Nanobody edits against a DUF4351 domain-containing protein

The target is a DUF4351 domain-containing protein from Candidatus Scybalocola faecigallinarum.

Target sequence: MLLELMLKDERQEGLLAGRREDIFQLLEMCGEIPEDIRSKINAQTDENVLKKWHIAAAKASSVDEFRDHMQ

Starting nanobody, numbered sequentially along the chain: QVQLQESGGGLVQPGGSLRLSCAASGSVSSISKGGWYRQAPGKQREQVATINGDGSTKYADSVKGRFTISRDNAKNTVYLQMNSLKPEDTAVYYCNAVVLLTDGNFILSWGQGTQVTVSS

This is the structural model for those sequences.
Amino acid sequence: MLLELMLKDERQEGLLAGRREDIFQLLEMCGEIPEDIRSKINAQTDENVLKKWHIAAAKASSVDEFRDHMQ
Amino acid sequence: QVQLQESGGGLVQPGGSLRLSCAASGSVSSISKGGWYRQAPGKQREQVATINGDGSTKYADSVKGRFTISRDNAKNTVYLQMNSLKPEDTAVYYCNAVVLLTDGNFILSWGQGTQVTVSS
């Protein structure tokens, strides 16, 4: 059913948005988020990359440390 | 799982002090980050203080020099020492923590909030 495929697309979009929001919250605990980092996170659509960045944000003690793990 | 339990809130006179505690329990290996946030009626929640894994801290400008965030790693507890309290510090205070679980995963958890009221 096309409805099931549409619902899966909405779930995926919600998961990506939720992951981005989680990453932002964790980085704000370290400091202000530079615009280039914010733009890269907002442009990322690969769930596995966002998951990797989420873990990196959780471990980082500074935004610069996080930036080193984005690559 | 993990639960964060806040304590230490209450009613205090201006100029007084309070110490808030946020204890993590459950499948906790360690705390990676901790934070205190507050929300006054009709206002958005704001970040008050954070402490990161390396011990570095960050404070909102409105509380610098009066509040101190700290932690006790053996007890998996984050503290907020609040001195020289003012009526504008009145709010519900929430803690959060990024917790490393015993299975190696990280989770961000929030407490339920504790009321701090500064009034004559």

All structures and changes in binding here are computed predictions, and none has been confirmed by measurement.

Mutant 1. Is the nanobody with S56->E, in CDR2, predicted to bind more strongly or more weakly than the starting design? Result: Far more weakly. The original serine only grazes target S61, and with glutamate the complex cannot be modelled reliably. So light a contact does not explain the loss, though a longer, charged side chain may fit poorly here.

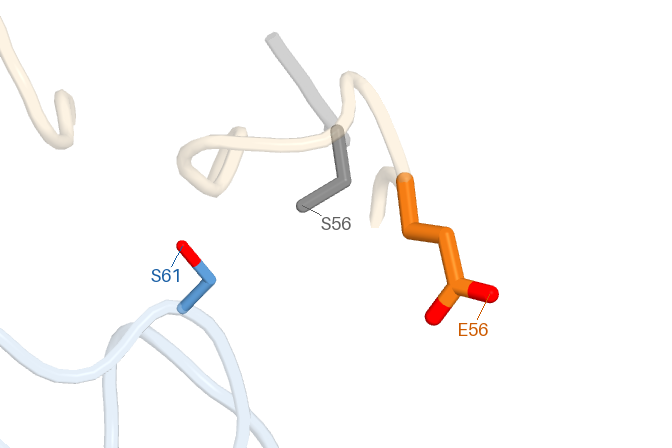
S56->E beside target S61, with the old side chain in gray, the new one in orange and target residues in blue. Dashes in these pictures mark polar contacts in a single prediction; only those that persist from model to model count as bonds in the text.

Mutant 2. Consider N96->G, at the base of CDR3. Does it raise, lower or preserve predicted binding? Result: It lowers it. Asparagine brushes target Q25 and M29, while glycine keeps only a faint contact with M29. Removing the side chain may leave a gap or loosen the base of the loop.

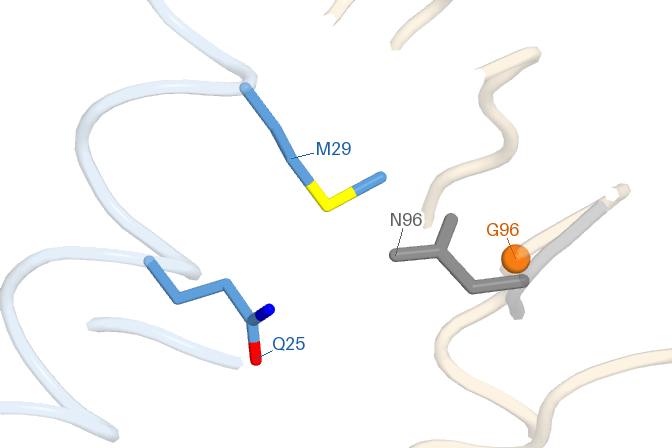
N96->G with target Q25 and M29.

Mutant 3. Is K33->R, in CDR1, a gain or a loss for predicted binding? Result: Seemingly a large loss. Lysine packs against target M29 and A58 and hydrogen-bonds to the backbone of A57 and A60. The arginine mutant has no dependable pose. The charge is unchanged, so the bulkier tip may be hard to accommodate among its present neighbours.

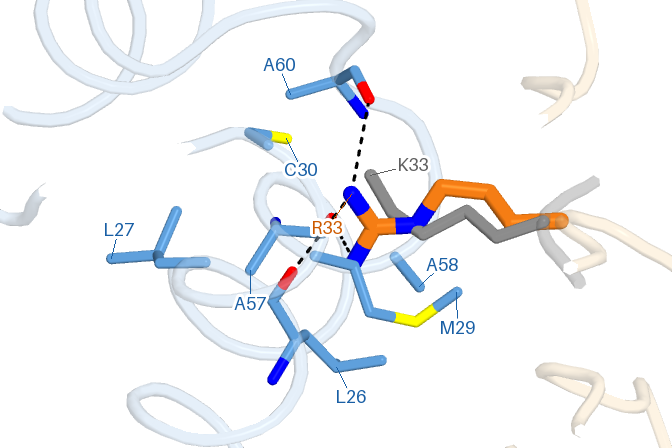
K33->R with target L26, L27, M29, C30, A57, A58 and A60.

Mutant 4. Which better describes D54->L, in CDR2: a stronger predicted binder than the best design so far, or a weaker one? Result: A much weaker one. Aspartate rests against target S61 and hydrogen-bonds to it through its own backbone. With leucine, no convincing pose emerges. Leucine has the same backbone groups, so the small polar side chain may be what shapes the turn or suits this polar spot.

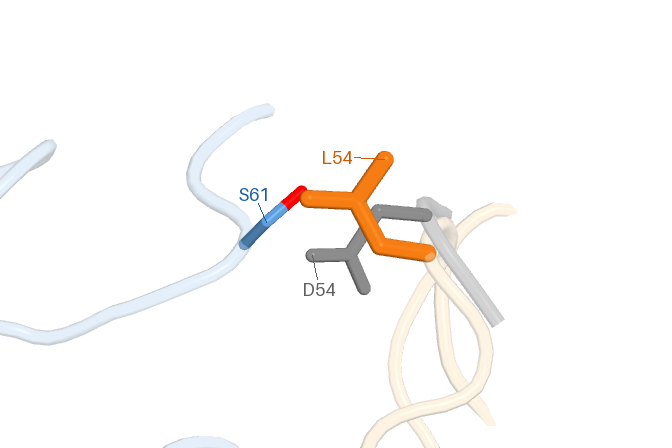
D54->L beside target S61.

Mutant 5. Take N96->Q, in CDR3. Is binding expected to rise, fall or hold? Result: It holds about level. Glutamine touches target Q25 and M29 as lightly as asparagine does. Elsewhere, binder V98 gains packing on target L26, and binder F106 on L26 and H54, while binder Q47 loses its hydrogen bond to the backbone of target E28. These shifts may offset each other, and the edit is not kept.

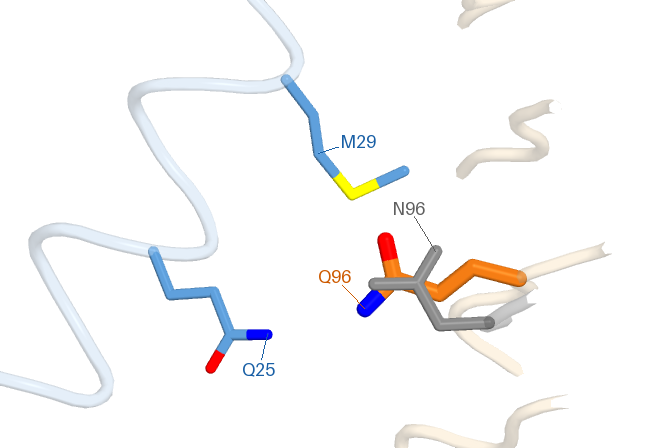
N96->Q with target Q25 and M29.

Mutant 6. Would you call G35->S, in CDR1, a gain or a loss for modelled binding? Result: Seemingly a heavy loss. Glycine lies just within reach of target M29, and serine leaves the nanobody without a reliable placement. Having no side chain, glycine may be leaving room that the methionine or nearby binder residues need.

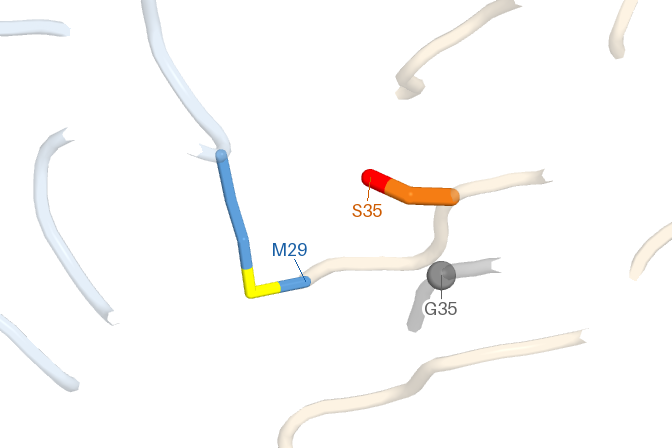
G35->S beside target M29.

Mutant 7. Does S56->L, in CDR2, make a stronger or a weaker predicted binder? Result: A far weaker one. Leucine replaces a serine that hardly meets target S61, and no trustworthy pose results. Since a charged and a hydrophobic replacement both fare badly, size or the shape of the loop may matter more than that contact.

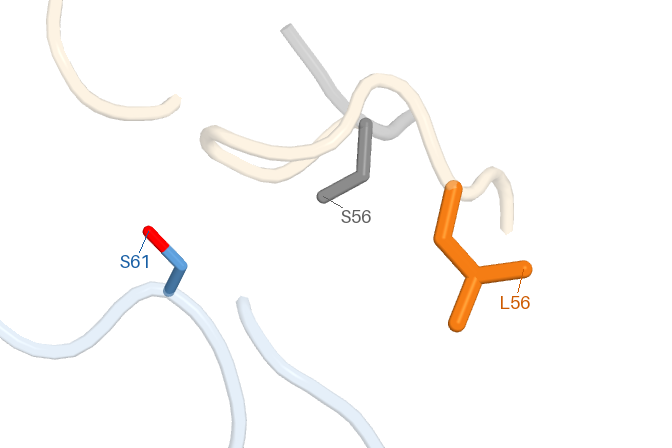
S56->L beside target S61.

Mutant 8. Consider T50->S, in CDR2. Does it raise, lower or preserve computed binding? Result: It lowers it sharply. Threonine packs against target M29 and hydrogen-bonds to its backbone, whereas the serine mutant cannot be placed with confidence. Serine keeps the hydroxyl and lacks only a methyl group, which suggests that the branched shape counts for more than the hydroxyl.

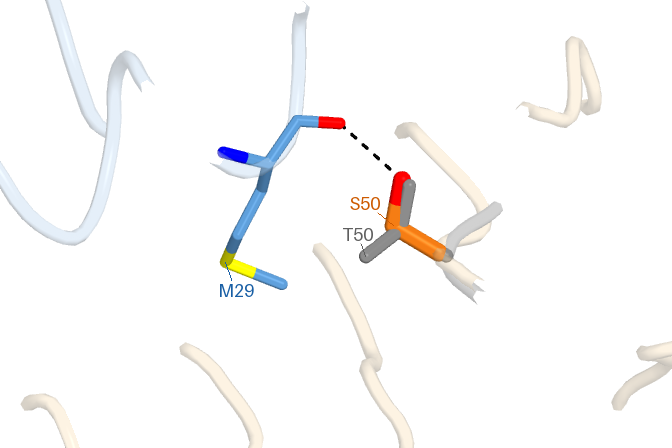
T50->S beside target M29.

Mutant 9. Is G35->V, in CDR1, a gain or a loss for predicted binding? Result: Seemingly a large loss. Valine puts a branched side chain where glycine just skims target M29, and the pose becomes uncertain. Neither polar serine nor nonpolar valine is tolerated, which points to a lack of space.

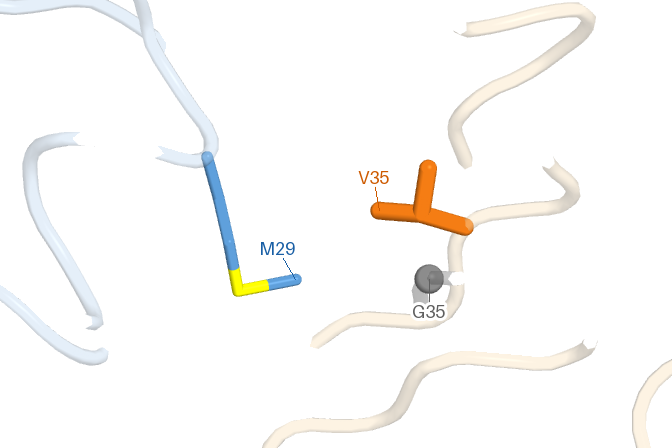
G35->V beside target M29.

Mutant 10. Which better describes F106->W, in CDR3: a stronger predicted binder or a weaker one? Result: Neither; it comes out about equal. Phenylalanine lies against target A58 and K59. Tryptophan keeps A58, gives up K59 and reaches L26, H54 and I55. This helical surface seems to accept either aromatic ring, and the wider contact brings no clear benefit, so F106 stays.

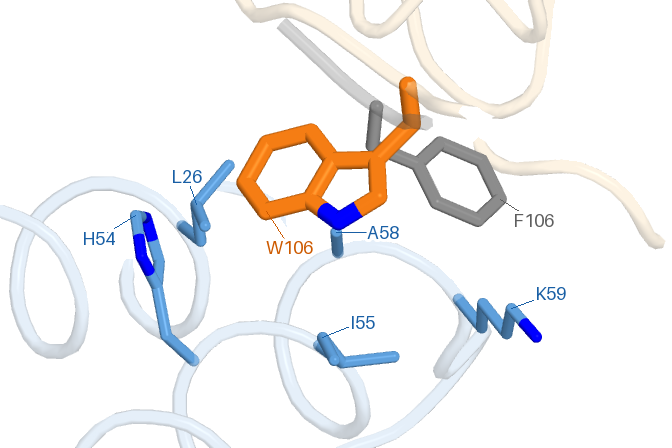
F106->W with target L26, H54, I55, A58 and K59.

Mutant 11. Take T50->I, in CDR2. Is binding expected to rise, fall or hold? Result: It rises, and this mutant becomes the best design so far. Isoleucine gives up threonine's hydrogen bond to target M29 and touches that residue only lightly, but the surrounding contacts rearrange. Binder Q47, in the framework, moves its hydrogen bond from the backbone of target E28 to that of M29. Binder K58 gains one to the backbone of target C30, and binder D54 trades its backbone bond for another hydrogen bond to target S61. Binder K33 no longer packs against M29. Isoleucine is branched like threonine, and its bulk may help by reseating the nanobody.

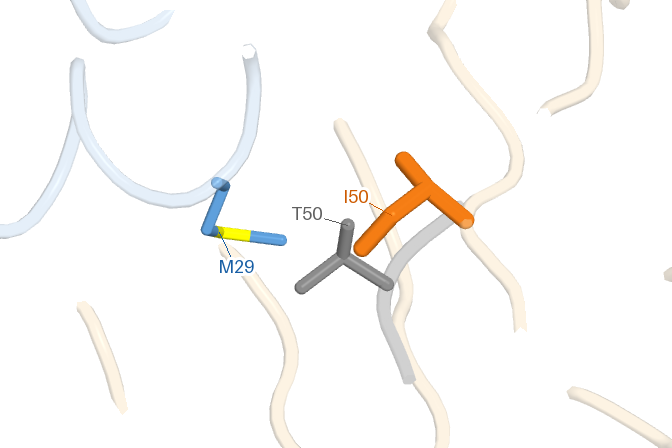
T50->I beside target M29.

Mutant 12. With I50 in place, is G35->S, in CDR1, a gain or a loss for modelled binding? Result: Seemingly a loss. This time a pose is obtained, and serine grazes target M29 just as glycine does. The contacts do not explain the drop, but glycine is again preferred, consistent with a tight space.

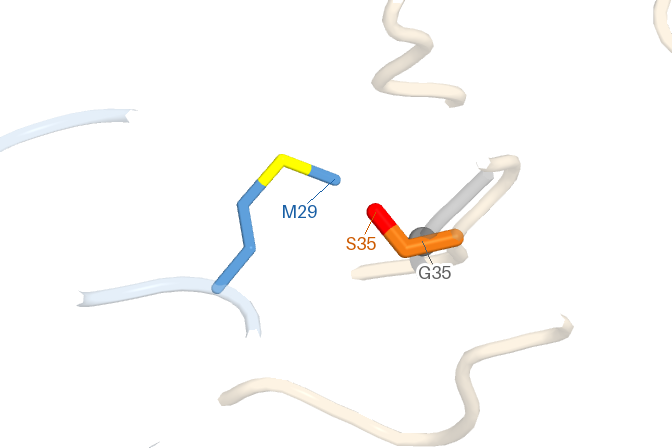
G35->S beside target M29, in the design carrying I50.

Mutant 13. With I50 in place, does K33->R, in CDR1, make a stronger or a weaker predicted binder? Result: A stronger one, and it is carried forward. Arginine keeps lysine's hydrogen bonds to the backbone of target A57 and A60, adds one to the backbone of L26, and packs against M29 in place of A58. Its broad guanidinium group can donate to several carbonyl oxygens, here bridging two stretches of the target. The same edit does very badly alongside T50, so the rearrangement that comes with I50 probably makes room for it.

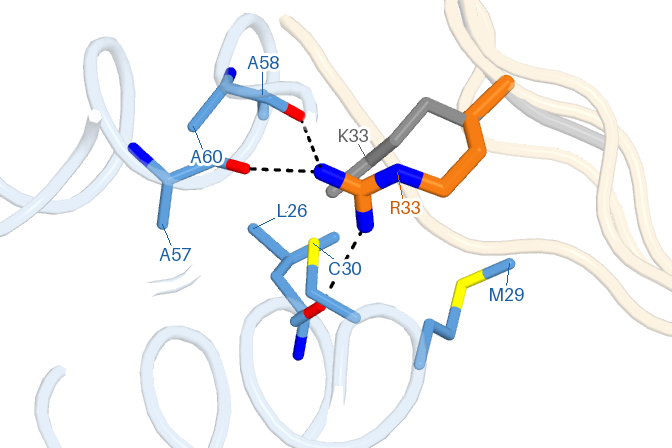
K33->R with target L26, M29, C30, A57, A58 and A60.

Mutant 14. Consider V98->Y, in CDR3. Does it raise, lower or preserve predicted binding? Result: It lowers it greatly. Valine nestles against target L26 and A58, both in helices, and with tyrosine no credible pose is found. The long aromatic side chain is probably too large for a spot that compact valine fills.

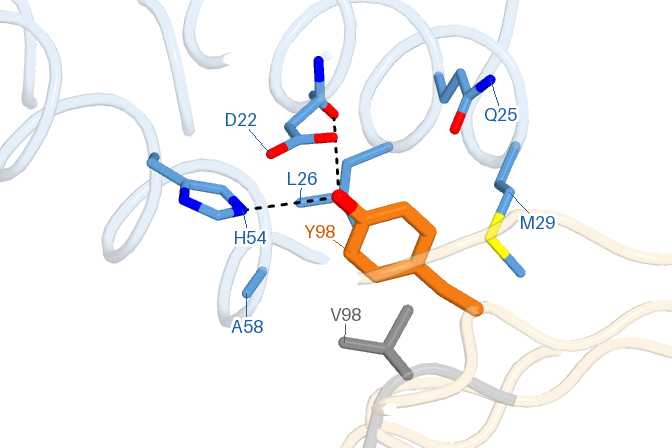
V98->Y with target D22, Q25, L26, M29, H54 and A58.

Mutant 15. Would you call N52->F, in CDR2, a gain or a loss for computed binding? Result: Seemingly a gain, and it joins I50 and R33 in the best design so far. At this stage asparagine packs only against target S61, while phenylalanine covers both S61 and C30. The flat, nonpolar ring plausibly suits the cysteine and spans the gap between a helix end and the neighbouring loop.

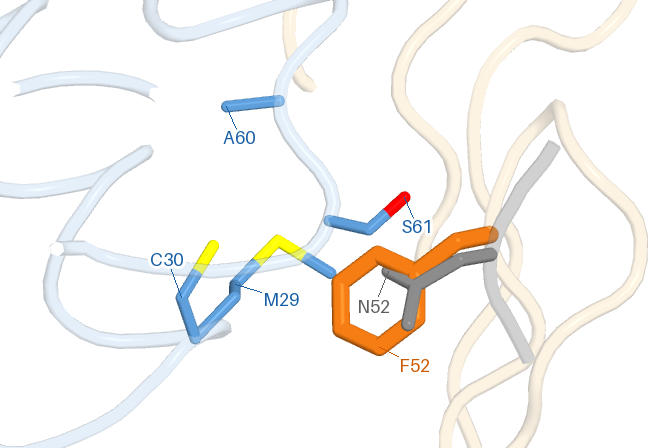
N52->F with target M29, C30, A60 and S61.

Mutant 16. Which better describes F52->G, in CDR2: a stronger predicted binder than the best design so far, or a weaker one? Result: A far weaker one, so F52 stays. The ring's packing on target C30 and S61 gives way to faint contacts with K59 and S61. Binder R33 shifts its packing from target M29 to C30, and binder Y37 now packs against M29 and hydrogen-bonds to its backbone. Binder D54 loses its bond to target S61, and binder F106 its packing on K59. The ring appears to steady the whole pose, and the new contacts do not make up for its removal.

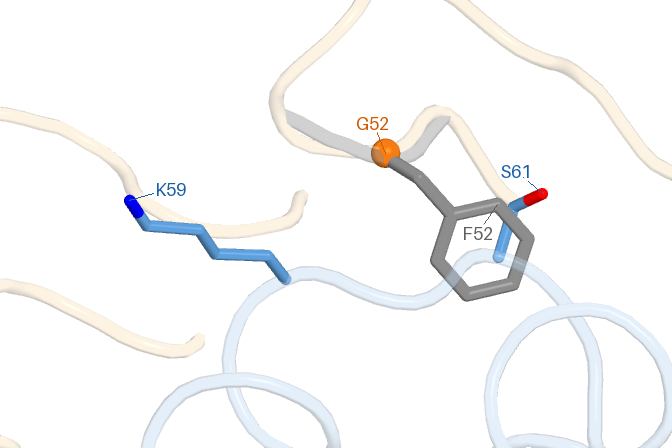
F52->G with target K59 and S61, the old binder laid onto the new pose.

The best design overall is mutant 15, carrying K33->R/T50->I/N52->F. It is predicted to bind far better than the starting nanobody, and its interface is modelled with confidence.

Final sequence: QVQLQESGGGLVQPGGSLRLSCAASGSVSSISRGGWYRQAPGKQREQVAIIFGDGSTKYADSVKGRFTISRDNAKNTVYLQMNSLKPEDTAVYYCNAVVLLTDGNFILSWGQGTQVTVSS

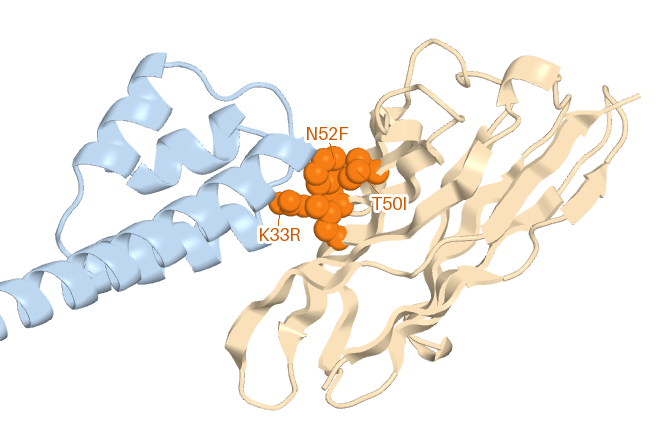
The whole final complex, with the target in pale blue, the binder in pale orange and the side chains that differ from the start as orange spheres.

Against this target, the predictions favor hydrogen bonds to the backbone in and around two helix ends. Binder R33 reaches target L26, A57 and A60, while binder S32, Q47 and K58 reach target A58, M29 and C30, respectively. Arginine is preferred at 33 only once branched, hydrophobic isoleucine occupies 50.

Around these bonds, the predictions favor an aromatic ring at binder 52 over target C30 and S61, aspartate at 54 bonding to S61, and compact valine at 98 against L26 and A58. Either phenylalanine or tryptophan serves at 106, and either asparagine or glutamine at 96.

They argue against adding a side chain at binder 35, enlarging S56, or placing leucine at 54 or tyrosine at 98. They also disfavor trimming 50 to serine, or 52 or 96 to glycine, so even positions that hardly touch the target need side chains of a suitable size.